Substitutions in a minibinder against a universal stress protein

The target was the universal stress protein of Clostridium tyrobutyricum.

Target sequence: MYIIFEPIINGVYNNRVINIHGKTHFTKINKITSYNNIALALDFTKNDGAVLSHAVNLAKKDTILILIHVIESAGASIYGTQVNDSETQNDRKRLNFYVEQLTKLGIKNSIYEVGYWKAEKSIAEIVEKQSADLLILGTHGHKGITDILFETVTDKVKHKITIPILIAR

Starting binder sequence: QEEIKLDRKTYKLMDEFLDQNKEYREFVKKLDPASGYGYYAYIKELRKLFEKYRPEIDEYVRKKKEEEKQ

Predicted starting complex, target first:
Amino acid sequence: MYIIFEPIINGVYNNRVINIHGKTHFTKINKITSYNNIALALDFTKNDGAVLSHAVNLAKKDTILILIHVIESAGASIYGTQVNDSETQNDRKRLNFYVEQLTKLGIKNSIYEVGYWKAEKSIAEIVEKQSADLLILGTHGHKGITDILFETVTDKVKHKITIPILIAR
Amino acid sequence: QEEIKLDRKTYKLMDEFLDQNKEYREFVKKLDPASGYGYYAYIKELRKLFEKYRPEIDEYVRKKKEEEKQ
């Protein structure tokens, strides 16, 4: 096909080929091979089972699991580091128990963090601090799940949580 | 004086008082959900508000715990 004839012939033929198939827009699908740092929002209810199970399924050899629990209390944000704060100490024990269970399942790289007061802000800061590339939430048990989802879909908070969020059932 | 046990129940009662407090409710409305740089500053301001109302918070917690024993 010569260049002189190509513009006219290709224009008509390409339009007909496009119109015959309709306006098909093929999105390139790229395989996501792994997540490096997976953050888990845990509330010590039955919802944790789904969150942990999906994290185990997605984890690879070098994946770090970051187990997050937020104590949604203004009082706890003030007192949470004191020696007589049994709520924080109990929650650390519960998170350590999960780390032990994950180790028994072959997960070598689990850490935990306790946040305080506002779940959405605490989780966002931990996600950023730990460079998480996936956040897993349960369907219930967190007051801040709606606020987390709201922050990720609004243009006003573009820099809060920009990573994928998996809502586990 | 007996040491206050900082447990889930105590925190819940503190939060109940704060949720009824007009100044706290207005403070929470001013939180910028987008500001990562502001979160520790908000906690610092929350501490000031808590200390302002500390006698009332402590009394509320004490009274509510006594009501539960009856």
């Amino acid at each position: 096909m010569y260049i002189i004839f190509e513009p006219i012939i290709n224009g008509v033929y390409n339009n007909r080929v496009i119109n015959i198939h309709g306006k098909t827009h093929f999105t390139k699908i790229n395989k996501i091979t792994s997540y490096n740092n997976i953050a888990l929002a845990l509330d010590f209810t039955k919802n944790d089972g789904a969150v942990l199970s999906h994290a185990v399924n997605l984890a690879k050899k070098d994946t770090i699991l970051i187990l997050i629990h937020v104590i949604e209390s203004a009082g706890a944000s003030i007192y949470g580091t004191q020696v007589n704060d049994s709520e924080t100490q109990n929650d650390r024990k519960r998170l350590n128990f999960y780390v032990e269970q994950l180790t028994k399942l072959g997960i070598k790289n689990s850490i935990y963090e306790v946040g305080y007061w506002k779940a959405e802000k605490s989780i966002a800061e931990i996600v950023e601090k730990q460079s998480a590339d996936l956040l897993i939430l349960g369907t219930h048990g967190h007051k801040g799940i709606t606020d987390i989802l709201f922050e990720t879909v609004t243009d006003k908070v573009k820099h809060k949580i920009t990573i994928p969020i998996l809502i586990a059932r | 004086q007996e040491e206050i046990k900082l447990d889930r129940k105590t925190y819940k009662l503190m939060d109940e008082f704060l949720d009824q407090n007009k100044e706290y409710r207005e403070f929470v409305k001013k939180l910028d959900p987008a500001s990562g740089y502001g979160y520790y500053a908000y906690i610092k301001e929350l501490r000031k508000l808590f200390e302002k109302y500390r006698p009332e918070i402590d009394e509320y917690v004490r009274k509510k715990k006594e009501e539960e024993k009856q």

All structures and changes in binding were computed, not measured.

Once Ile4Tyr and Asp15Leu were introduced into the binder in the first trial, the predicted interaction weakened sharply. Ile4 had made a backbone hydrogen bond to target Asn84, while Asp15, in helix 1, had hydrogen-bonded to target Ser73 and the backbone of Ala74 and Gly75. The variant could not be placed reliably, possibly because a leucine side chain cannot accept hydrogen bonds. The starting design remained the parent, the design on which the next trial was built.

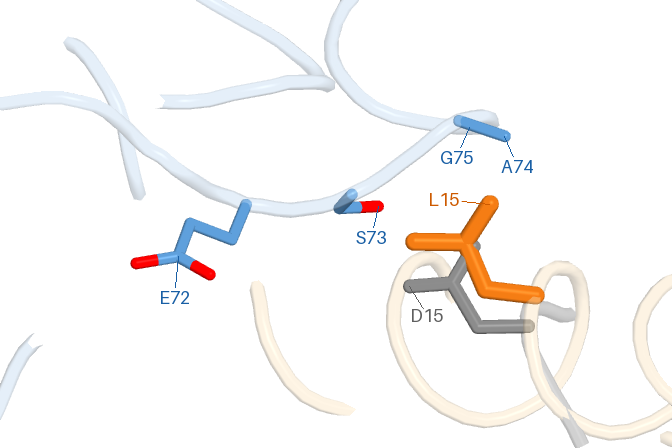
Asp15Leu beside target Ser73, Ala74 and Gly75, with the old side chain gray, the new one orange and target residues blue. Here and below, any dashes link polar atoms that lie close in one sampled model; the text follows the consensus of the predictions, so the two can differ.

Following Asp7Tyr and Asp15Gly, the binder was expected to bind far less tightly. Loop residue Asp7 had only grazed target Ser86 and Glu87, whereas glycine removed the hydrogen-bonding carboxylate at position 15. That loss seemed the likelier reason no dependable complex emerged, although it was not tested alone.

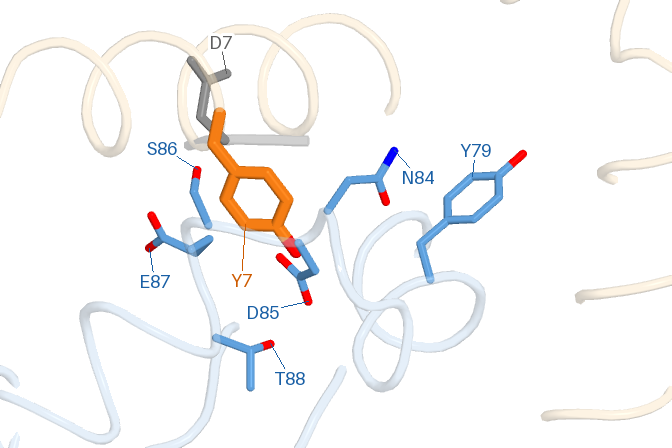
Asp7Tyr near target Asp85, Ser86 and Glu87.

Modelling of Pro33Ala with Arg47Tyr indicated essentially unaltered binding. Pro33, in helix 2, had been marginal to the interface, and alanine made no lasting contact. In helix 3, Tyr47 lay against target Ile78 as arginine had, suggesting that this contact needed no positive charge. The parent was retained.

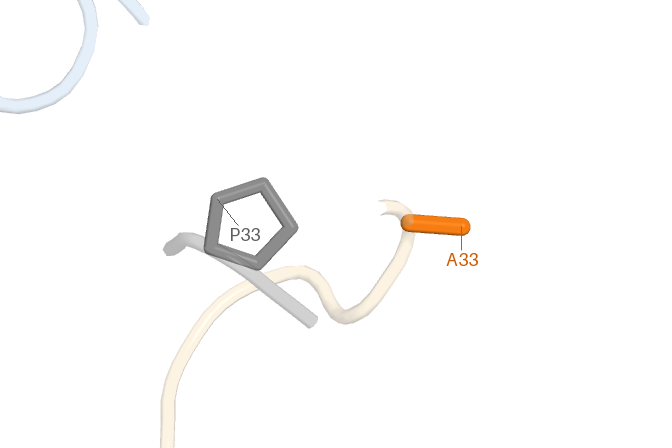
Pro33Ala in the binder, with no target residue close enough to be drawn.

With Glu51Ile and Arg54Lys, predicted binding went down steeply. Both positions lay in helix 3 by target Tyr79, which Glu51 had brushed and Arg54 had hydrogen-bonded. The variant's placement was uncertain. The shorter lysine may have failed to reproduce the bond, but a cost from isoleucine could not be excluded.

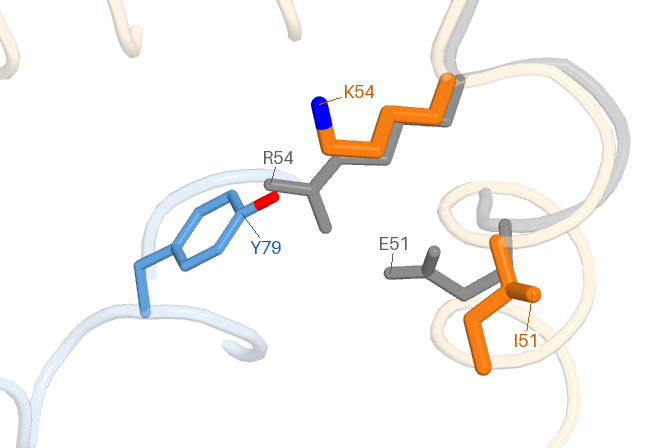
Arg54Lys and Glu51Ile beside target Tyr79.

Under Lys5Glu and Asp15Glu, the computed affinity moved far downward. Loop residue Lys5 had scarcely reached target Ser86, and the variant had no well-defined binding mode. Glutamate preserved the charge at position 15, so its extra length may have misaligned the carboxylate with target Ser73, Ala74 and Gly75. The charge reversal near target Asp85 and Glu87 may also have contributed.

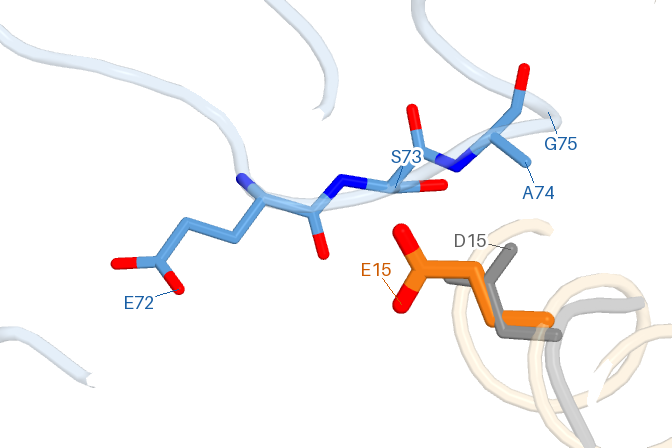
Asp15Glu beside target Glu72, Ser73, Ala74 and Gly75.

Tyr24Met and Leu46Met were predicted to make the binder bind much worse. Tyr24, in helix 2, had rested on target Ala74 and hydrogen-bonded to Trp117, and binder Leu46 had packed against the same residues from helix 3. No reliable complex was obtained. Flexible methionines, lacking the ring and hydroxyl of tyrosine and the branching of leucine, plausibly fitted this patch poorly.

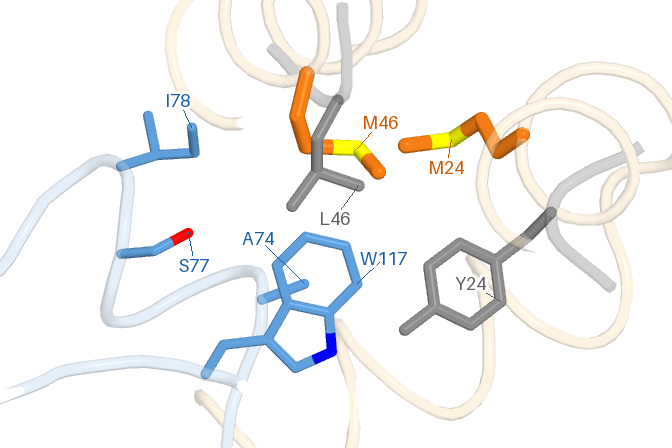
Leu46Met and Tyr24Met near target Ala74, Ile78 and Trp117.

Once Leu6Tyr was introduced, the modelled interaction strengthened. Like leucine, tyrosine in this N-terminal loop packed against target Tyr79, Asn84 and Asp85. It kept the backbone pairing with target Asn84 and Ser86, though not with Glu87. Elsewhere, binder Tyr11 gained a hydrogen bond to the backbone of target Tyr79, and binder Tyr24 gained packing against target Trp117. A ring with a polar tip may suit the partly aromatic, partly polar surface around position 6. This variant replaced the starting design as the parent.

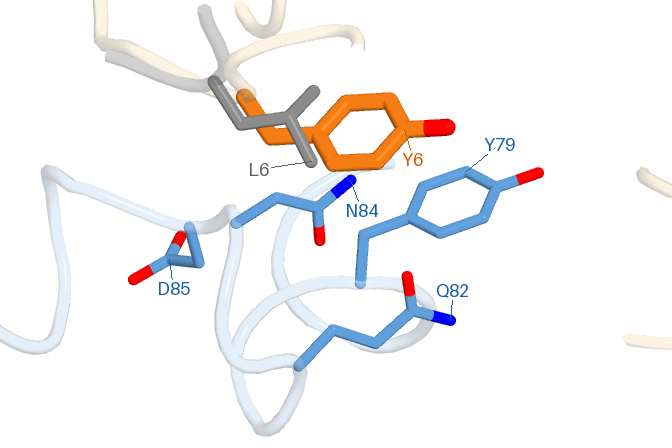
Leu6Tyr beside target Tyr79, Gln82, Asn84 and Asp85.

Following Phe50Ser, the binder was expected to hold the target much less tightly. Phe50, in helix 3, had covered target Gly75, Ile78 and Tyr79, and the serine variant found no convincing position. A small polar side chain presumably left this hydrophobic patch uncovered.

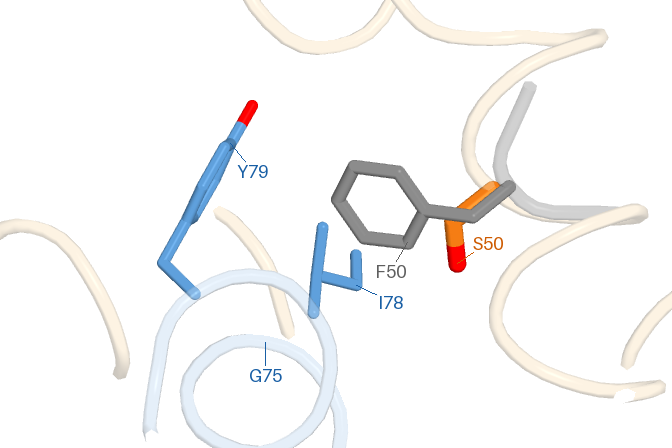
Phe50Ser beside target Gly75, Ile78 and Tyr79.

Modelling of Tyr6Glu with Glu51Asp indicated severely impaired binding. Glu51 had made only glancing contact with target Tyr79, whereas Tyr6Glu removed a packed ring and put a negative charge near target Asp85. Repulsion was plausible, but the complex was too uncertain to show it, and the substitutions were not separated.

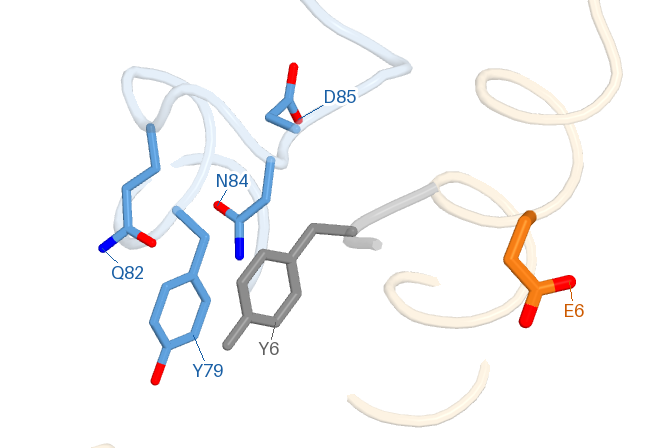
Tyr6Glu beside target Tyr79, Asn84 and Asp85.

With Tyr6Leu and Tyr39Ser, predicted binding went down markedly. Tyr39, in helix 3, had hydrogen-bonded to the backbone of target Tyr116 and Lys118 and nestled among Trp117, Lys118, Lys121 and Ser122. The variant could not be positioned with confidence. Because Leu6 had supported a defined complex in the starting design, suspicion fell mainly on serine, probably too short to make these contacts.

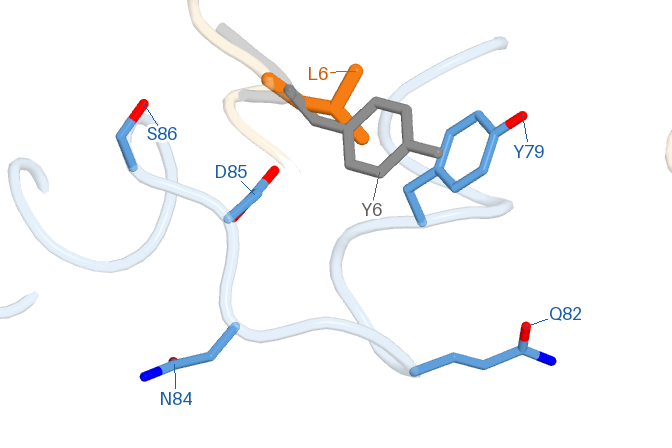
Tyr6Leu beside target Tyr79, Asn84, Asp85 and Ser86.

Under Leu13Tyr and Pro33Ala, the computed affinity moved upward. Position 13, in helix 1, had no persistent target contact before or after, and alanine gave up proline's faint contact with target Lys121. Binder Tyr39 and Leu46 gained packing against target Glu125 and Ile78, respectively, while binder Tyr11 lost its packing against target Asp85. Direct contacts did not explain the gain, and neither substitution could be credited alone. Both were carried forward.

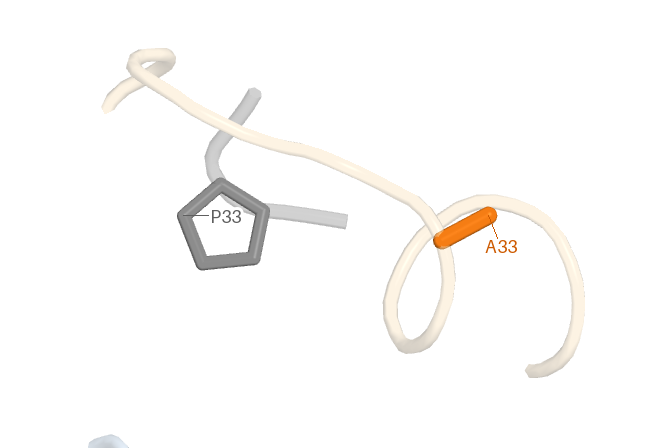
Pro33Ala in the binder, with no target residue near enough to appear.

Tyr24His was predicted to make the binder bind far worse than the new parent. Histidine still lay against target Trp117 but lost the hydrogen bond to it and the packing against Ala74. The smaller ring apparently could not span this patch, and new contacts elsewhere, including a salt bridge from binder Asp32 to target Lys118, did not compensate.

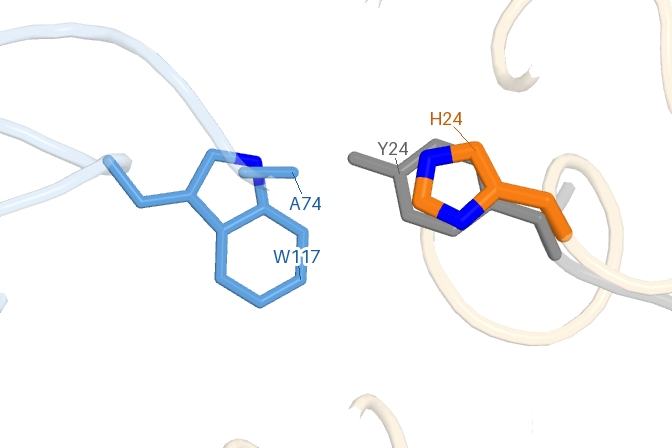
Tyr24His beside target Ala74 and Trp117.

Once Leu31Val and Tyr40Pro were introduced, the predicted interaction strengthened. In helix 2, Val31 kept leucine's contacts with target Trp117 and Lys121 but no longer packed against Lys118. In helix 3, Pro40 only skimmed target Glu125, on which tyrosine had rested. Binder Asp32 gained a salt bridge to target Lys118, and binder Ala34 a backbone hydrogen bond to target Lys121. The smaller residues may have let this region settle differently, although their separate effects were unknown. This variant became the parent.

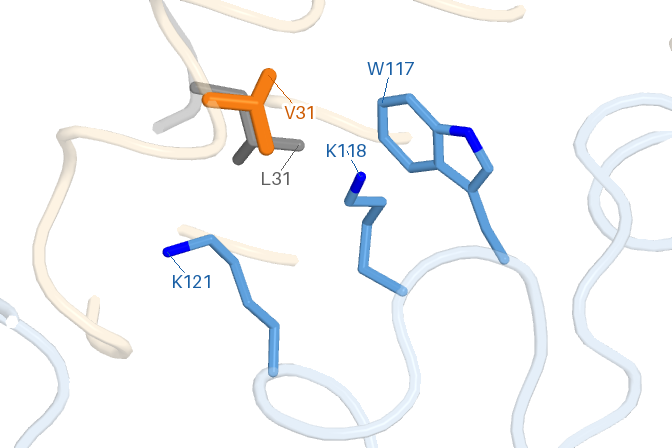
Leu31Val beside target Trp117, Lys118 and Lys121.

Following Ile43Leu, the binder was expected to bind about as tightly as the parent. Either isomer packed against target Trp117 from helix 3, suggesting that the position of the branch mattered little here. The substitution was not kept.

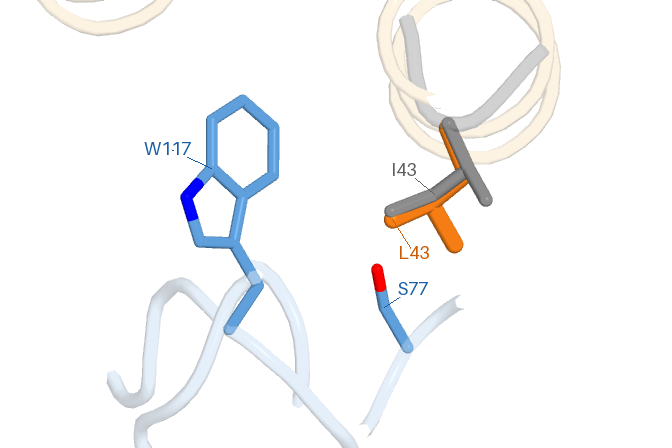
Ile43Leu beside target Ser77 and Trp117.

Modelling of Glu3Asp with Arg47Leu indicated impaired binding. The shorter Asp3 lost a tenuous loop contact with target Asn84, while Leu47 still packed against target Ile78, as arginine and tyrosine had. These small differences did not account for the decline.

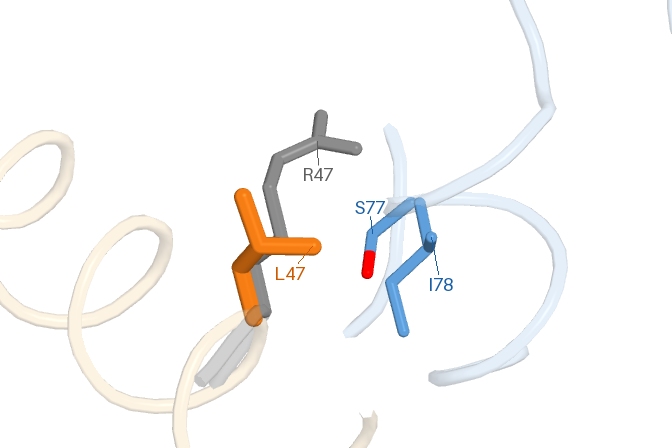
Arg47Leu beside target Ser77 and Ile78.

With Glu3Ala and Tyr6Gln, predicted binding went down. Position 3 remained peripheral, but Gln6 lost both the packing against target Tyr79, Asn84 and Asp85 and the backbone pairing with Asn84 and Ser86. This suggested that a well-packed side chain held the loop in place for pairing, although Tyr6Gln was not tested alone.

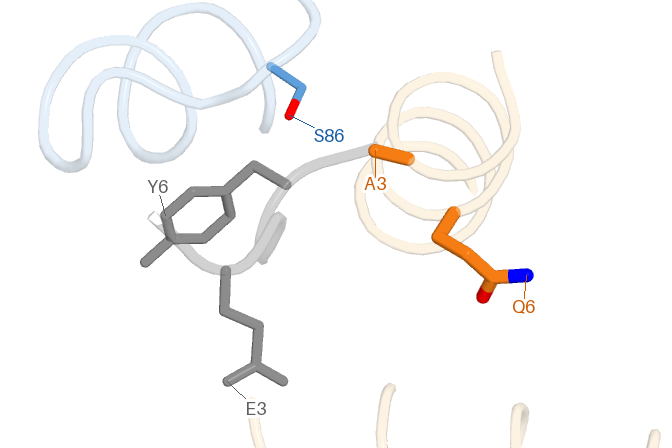
Tyr6Gln and Glu3Ala near target Ser86.

Under Tyr24Phe, the computed affinity moved downward. Phenylalanine preserved the packing against target Ala74 and Trp117 but lacked the hydroxyl that had bonded to Trp117. The penalty was smaller than with histidine, implying that both the packing and the hydrogen bond contributed. The parent was retained.

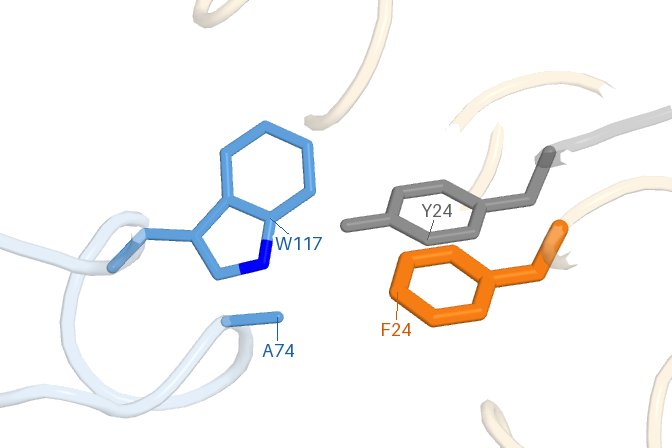
Tyr24Phe beside target Ala74 and Trp117.

The best design carried Leu6Tyr, Leu13Tyr, Leu31Val, Pro33Ala and Tyr40Pro. It was predicted to bind far better than the starting design, through a confidently modelled interface.

Final binder sequence: QEEIKYDRKTYKYMDEFLDQNKEYREFVKKVDAASGYGYPAYIKELRKLFEKYRPEIDEYVRKKKEEEKQ

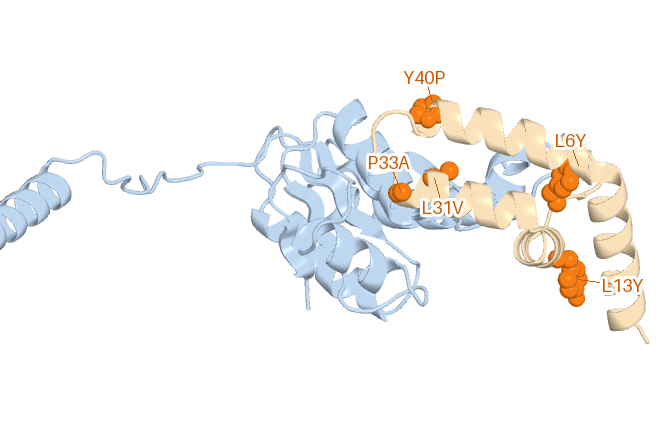
The final complex, with the target pale blue, the binder pale orange and side chains that differ from the start as orange spheres.

Overall, the predictions favored a binder that covered the hydrophobic surfaces around target Ile78, Tyr79 and Trp117 and bordered them with well-placed hydrogen bonds. Binder Tyr11, Met14, Arg47, Phe50 and Arg54 surrounded target Ile78 and Tyr79, with a large hydrophobic residue favored at position 50 and, less certainly, arginine at 54. Binder Tyr24, Phe27, Val31, Tyr39, Ile43 and Leu46 enclosed target Trp117. There, tyrosine's ring and hydroxyl were favored at 24 and probably at 39, while branched aliphatic residues served at 31, 43 and 46. Tyrosine was preferred at binder position 6, where the loop paired with the backbone of target Asn84 and Ser86, and aspartate appeared best at 15, facing target Ser73 to Gly75.

The predictions argued against serine at binder position 50 and histidine or phenylalanine at 24. On the weaker evidence of paired substitutions, they also argued against replacing Asp15, even with glutamate, and against glutamate or glutamine at 6, serine at 39, lysine at 54 and methionines at 24 and 46.